The target was a DUF1353 domain-containing protein from a marine sediment metagenome.

Target sequence: MSRTVIYSADPQLTWHAVSRAWELNEGFNVTWSGYKSTPIRFRVRAGFITDLASIPRVFRSIIPQVGRHIQPAITHDWAYESKTILTRAESDLLFLDGMRAVGVSWLRRRAMYAAVRAFGGTLWD

Starting minibinder sequence: MREELLDKAAFAYAFFAGIGEGREEAREVLERLARKWGLSEIYEFMESFPERARPEPEEFLRRAREIFEEAKRRAEALR

Folding the sequences together gives this model.
Amino acid sequence: MSRTVIYSADPQLTWHAVSRAWELNEGFNVTWSGYKSTPIRFRVRAGFITDLASIPRVFRSIIPQVGRHIQPAITHDWAYESKTILTRAESDLLFLDGMRAVGVSWLRRRAMYAAVRAFGGTLWD
Amino acid sequence: MREELLDKAAFAYAFFAGIGEGREEAREVLERLARKWGLSEIYEFMESFPERARPEPEEFLRRAREIFEEAKRRAEALR
Repeated sequence: MSRTVIYSADPQLTWHAVSRAWELNEGFNVTWSGYKSTPIRFRVRAGFITDLASIPRVFRSIIPQVGRHIQPAITHDWAYESKTILTRAESDLLFLDGMRAVGVSWLRRRAMYAAVRAFGGTLWD
Repeated sequence: MREELLDKAAFAYAFFAGIGEGREEAREVLERLARKWGLSEIYEFMESFPERARPEPEEFLRRAREIFEEAKRRAEALR
């Protein structure tokens, strides 16, 4: 069975230059299927402020900032900060699956997955 | 195995391009694997990671060097 990710909406973001972070203007739902017997569903809430700190700086410059291409990174940062829905390993795997769902190329998504697996323990704590 | 080694080489390329140090050595490793396995997609991948000078924490540098050195050693061992 294939793992799949559905994001309920394209993100609407506002850049805050002083804090150097994005604000999520409207929330979106994440549905992750095929990982467990029942789909995992949760919402990334409106008003979430993120600088994508859960992803190493060298990779942040290639993350798309419009449309559905940035939801995997936003979701990853949300999961790392909230810690209540997913483990770190699950958050990292969801990032890989999410990048696939939004069309990130095979080599790019695996390189970014390798980065969060390698560095995320420091960031999670 | 083959995918894991490629993941590490691709990660190292992106990381070292981003910090502005060691990109050429990482490129050589990635290109060796690409030639061995007939992979043309590495060129589009490398275009995604232009050389920058973005600092990373020291522990990330240390970890990335460990990953790169392993990938280099394994790539050099291929025939």

All structures and binding outcomes described here were predicted computationally rather than measured.

## Mutant 1: A14F

For A14F, predicted affinity fell far below that of the starting binder, which remained the working design. A14, in binder helix 1, had rested against target F59. The mutant could not be placed reliably on the target, suggesting that a phenyl ring needed more room than this site offered.

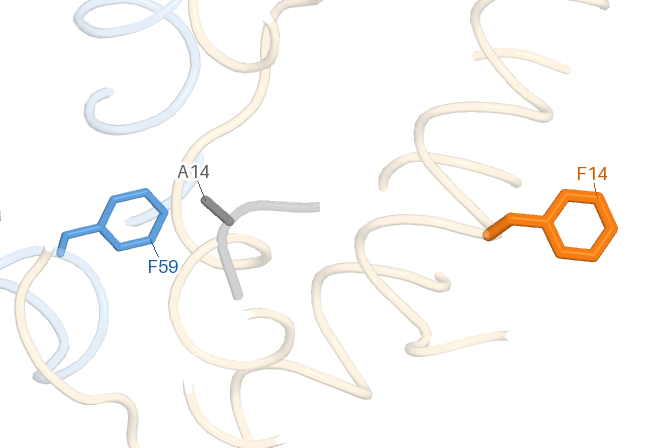
A14F overlaid on the earlier pose beside target F59, with the old side chain gray, the new one orange and the target residue blue. In every panel, a dashed line is a polar contact in that particular model; the text follows the consensus of the predictions, so the two can differ.

## Mutant 2: F15D/F60V

The F15D/F60V change seemed to hurt modelled binding severely. Binder F15 (helix 1) had contacted target V58 and F119, and binder F60 (helix 4) had met F119 and L123. No dependable complex emerged. Lost hydrophobic coverage around F119 was a plausible cause, although the two mutations were not separated.

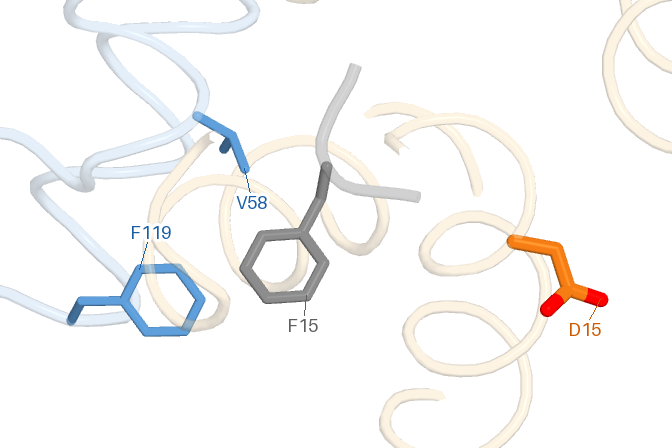
F15D overlaid on the earlier pose, with target V58 and F119.

## Mutant 3: F15W

Predicted engagement of the target by the F15W mutant waned sharply, and its binding orientation became uncertain. Tryptophan preserved aromatic character, so the space beside target V58 and F119 probably also demanded a particular size and shape.

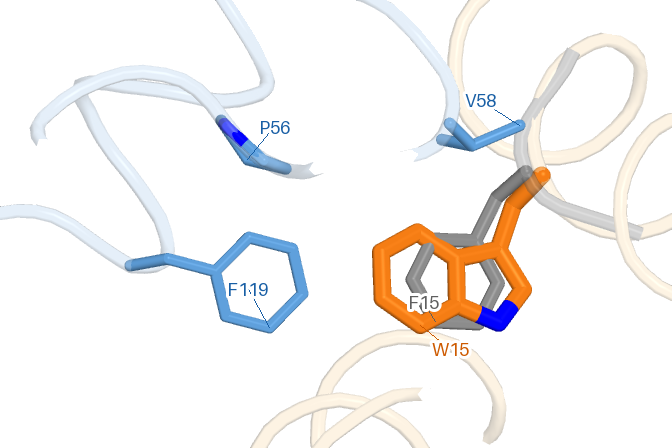
F15W with target P56, V58 and F119.

## Mutant 4: R63A

Introducing R63A into binder helix 4 decreased predicted affinity. Alanine still touched target F119, as arginine had, but presumably covered less of the ring. Elsewhere, binder I42 gained contact with target L107, while binder S48 lost its packing against target R108.

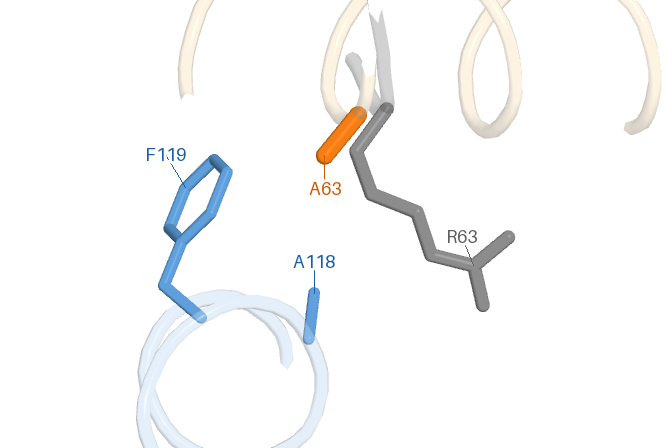
R63A with target A118 and F119.

## Mutant 5: R54L

For R54L, computed affinity showed a large improvement over the working design. This binder loop arginine had only grazed target R57 and V58, whereas leucine settled against both, probably suiting the valine and the aliphatic stem of R57. Binder R52 also gained a hydrogen bond to target S61, and binder E56 and F60 reached target P56. R54L was carried forward.

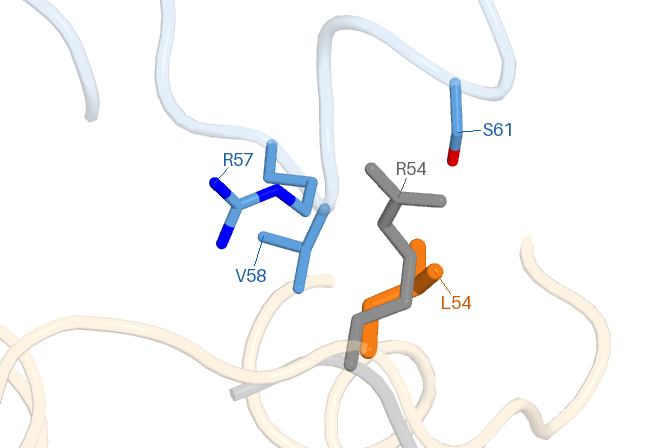
R54L with target R57, V58 and S61.

## Mutant 6: A10V/L61R

The A10V/L61R change appeared to help predicted binding, and both mutations were kept. In binder helix 1, A10 had contacted target L107, whereas V10 met A111, perhaps filling space over that small residue. Binder position 61 (helix 4) made no persistent target contact before or after. The contacts of binder E56 and F60 with target P56 lapsed, as did the packing of binder S48 against target R108. Neither mutation could be credited alone.

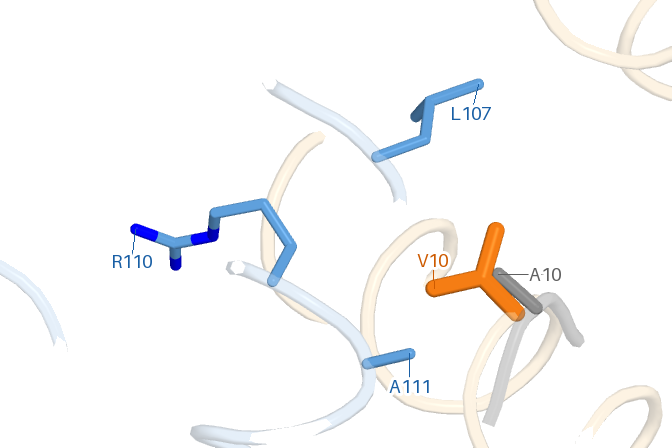
A10V with target L107, R110 and A111.

## Mutant 7: E41Y

With E41Y, modelled engagement of the target weakened relative to the working design. E41, in binder helix 3, had only brushed target W106 and L107. Tyrosine lay against both, and binder S48 regained its packing against target R108. These added contacts did not explain the decline.

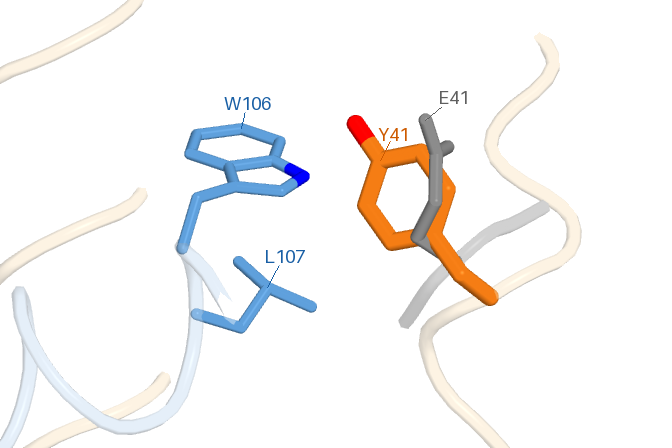
E41Y with target W106 and L107.

## Mutant 8: D7W

Introducing D7W into binder helix 1 greatly decreased expected affinity. Tryptophan stayed against target R110 but gave up the aspartate's salt bridge to it. Binder L6 and F45 lost contact with target L107 and A111, respectively, suggesting that the bulky ring disturbed nearby packing. New contacts, including a hydrogen bond from binder R63 to the backbone of target A118, evidently did not compensate.

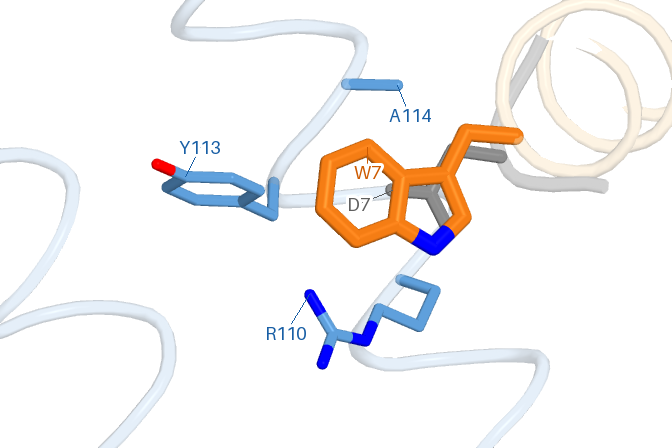
D7W with target R110, Y113 and A114.

## Mutant 9: L6K/E59A

For L6K/E59A, predicted affinity declined steeply from the working design, and no trustworthy binding arrangement was found. Binder L6 (helix 1) had nestled against target W106 and L107, and binder E59 (helix 4) had hydrogen-bonded to target T122. Placing a charge on a hydrophobic patch, removing that bond, or both could have been responsible.

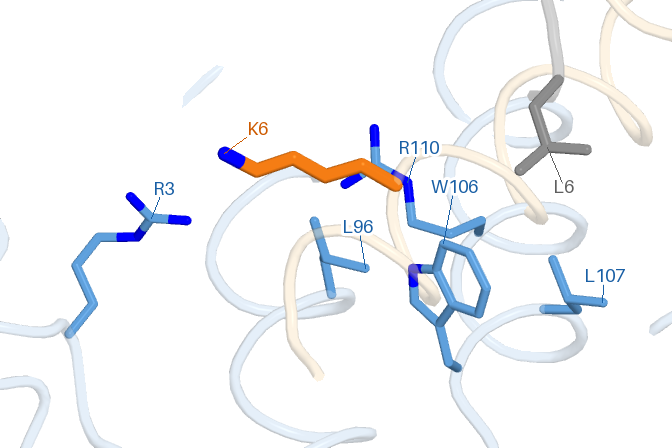
L6K overlaid on the earlier pose, with target residues including W106, L107 and R110.

## Mutant 10: F15I

The F15I change seemed to hurt computed binding badly. Isoleucine retained the contact with target V58 but no longer reached F119. Binder R52 and E59 lost their hydrogen bonds to target S61 and T122, and binder P55 its packing against target R57. Hydrophobicity alone was apparently insufficient to replace a ring spanning V58 and F119.

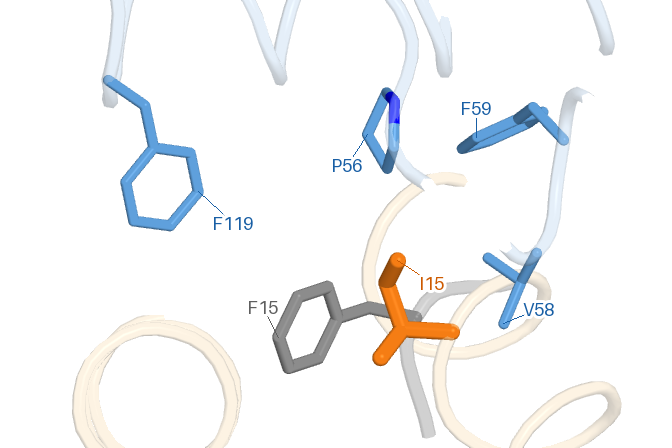
F15I with target P56, V58, F59 and F119.

## Mutant 11: E56F

Engagement of the target by the E56F mutant was predicted to wane. Binder loop residue E56 had lain against target R57 and V58 and hydrogen-bonded to their backbone. Phenylalanine contacted target V58 and I62 but lacked those bonds, which may have anchored the loop. Binder F15, R52 and P55 also lost interactions with target V58, S61 and R57, respectively.

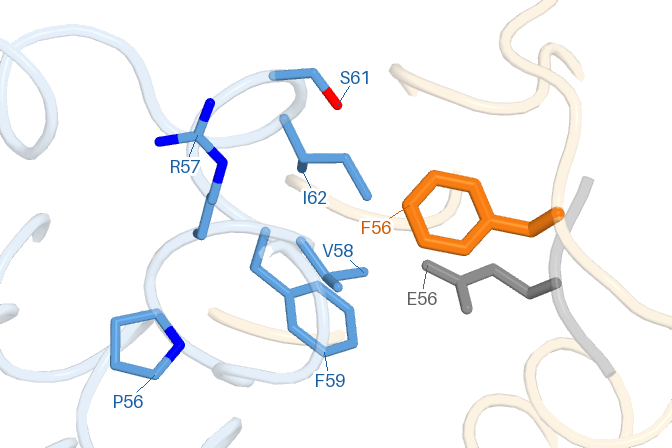
E56F with target residues including R57, V58, S61 and I62.

## Mutant 12: D7Q

Introducing D7Q into the binder increased its predicted affinity. Glutamine replaced the salt bridge to target R110 with a hydrogen bond and lay against both R110 and A114. Binder E3 and E41 gained contacts with target W106 and L107, respectively. Taken with D7W, this suggested that a slender polar side chain mattered more here than negative charge. D7Q joined the working design.

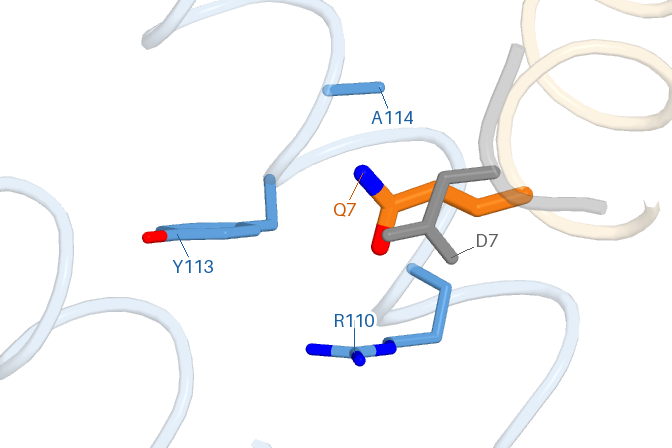
D7Q with target R110, Y113 and A114.

## Mutant 13: A64V

For A64V, modelled affinity dropped far below that of the working design. A64, in binder helix 4, had scarcely reached target F119. Valine made firmer contact, but binder F60 lost target L123, and binder P55 and E56 lost their packing against target R57. The extra bulk may have shifted how the binder sat.

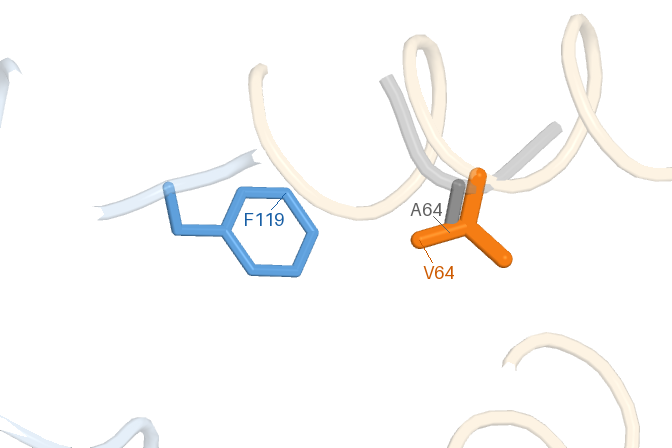
A64V with target F119.

## Mutant 14: F11H/E59F

The F11H/E59F change appeared very damaging to predicted binding and left the complex poorly defined. Binder F11 (helix 1) had occupied a nonpolar patch formed by target F59, A114, A115 and F119, probably a poor setting for the more polar histidine. However, E59F also removed the hydrogen-bonding partner of target T122, so the cause remained ambiguous.

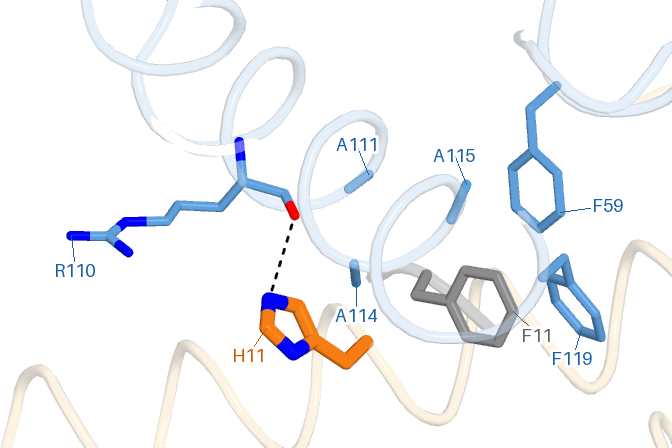
F11H with target residues including F59, A114, A115 and F119.

## Mutant 15: A14N

With A14N, computed engagement of the target fell sharply. The alanine's contact with target F59 gave way to an uncertain binding mode. Since polar asparagine and nonpolar phenylalanine both fared poorly here, limited space was the likeliest shared explanation.

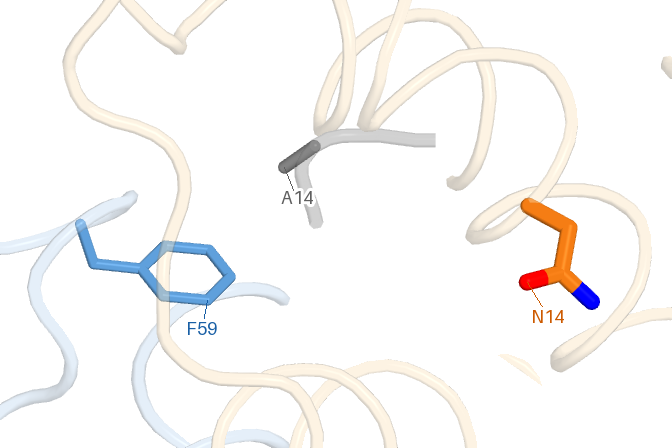
A14N overlaid on the earlier pose, with target F59.

## Mutant 16: F60W/R63A

Introducing F60W/R63A greatly decreased predicted affinity, and the binder's placement became unreliable. Binder F60 had covered target F119, T122 and L123, with binder R63 also against F119. R63A alone had caused a smaller decline in an earlier design, so the larger ring may have added a penalty of its own.

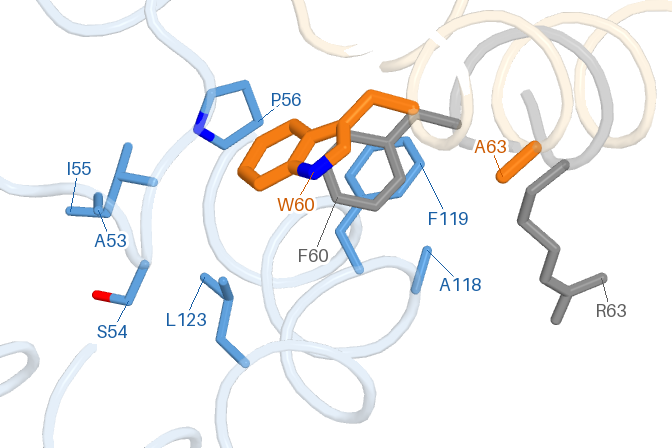
F60W/R63A with target residues including P56, A118, F119 and L123.

## Mutant 17: F45L/R63D

For F45L/R63D, expected affinity showed a large decline from the working design, with no credible bound structure. Binder F45 (helix 3) had lain across target L107, R108 and A111. Leucine may have underfilled that site, while aspartate at binder position 63 offered little nonpolar surface to target F119. Their separate contributions were unresolved.

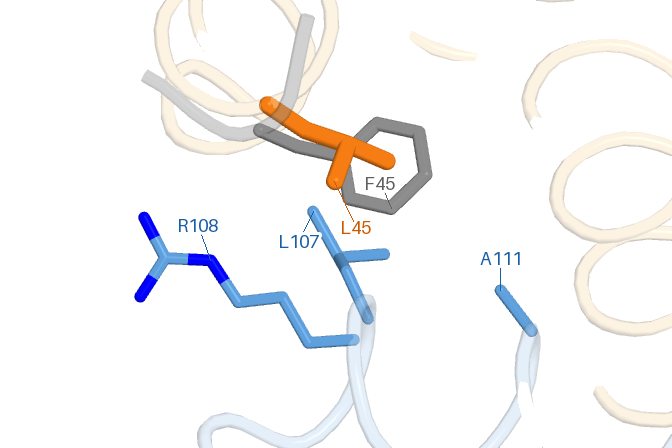
F45L overlaid on the earlier pose, with target L107, R108 and A111.

## Mutant 18: E3P/F15N

The E3P/F15N change seemed to hurt modelled binding greatly, leaving the interface undetermined. Binder E3 had contacted target W106, and proline may have disturbed that contact or the start of helix 1. Losing the ring between target V58 and F119 was another likely cause, consistent with the other F15 replacements but not isolated here.

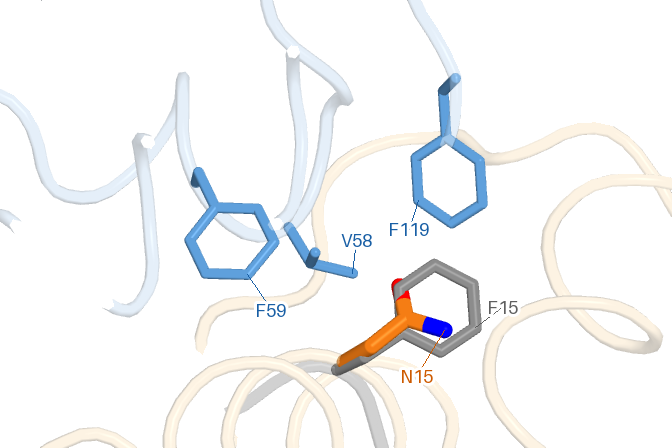
F15N overlaid on the earlier pose, with target V58, F59 and F119.

## Final design

The best design carried D7Q/A10V/R54L/L61R. It had a confidently modelled interface and was predicted to bind far better than the starting binder.

Final sequence: MREELLQKAVFAYAFFAGIGEGREEAREVLERLARKWGLSEIYEFMESFPERALPEPEEFRRRAREIFEEAKRRAEALR

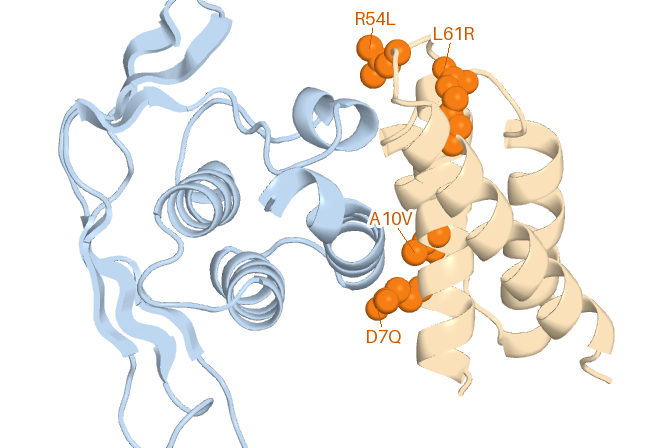
The final complex, with the target pale blue, the binder pale orange and side chains that differ from the start as orange spheres.

## What the predictions favored

The predictions favored an aromatic core of binder F11, F15 and F60 around target F119, flanked by the long side chain of binder R63. Binder L6, V10 and F45 covered the target patch around W106, L107 and A111, while binder F49 met target F59 and I62. At the binder's rim, the preferred residues were a nonpolar leucine at 54 beside target V58, a hydrogen-bonding glutamine at 7 for target R110, and a glutamate at 56 for the target backbone at R57 and V58. Binder R52 and E59 added hydrogen bonds to target S61 and T122.

The predictions disfavored enlarging binder A14 or A64, replacing F15, shortening R63, or placing aromatic rings at positions 7, 41 or 56. Paired mutations involving binder L6, F11, F45, E59 or F60 also fared poorly, though individual blame was uncertain. Overall, the models favored closely fitted nonpolar side chains bordered by hydrogen bonds over bulk that merely added contact.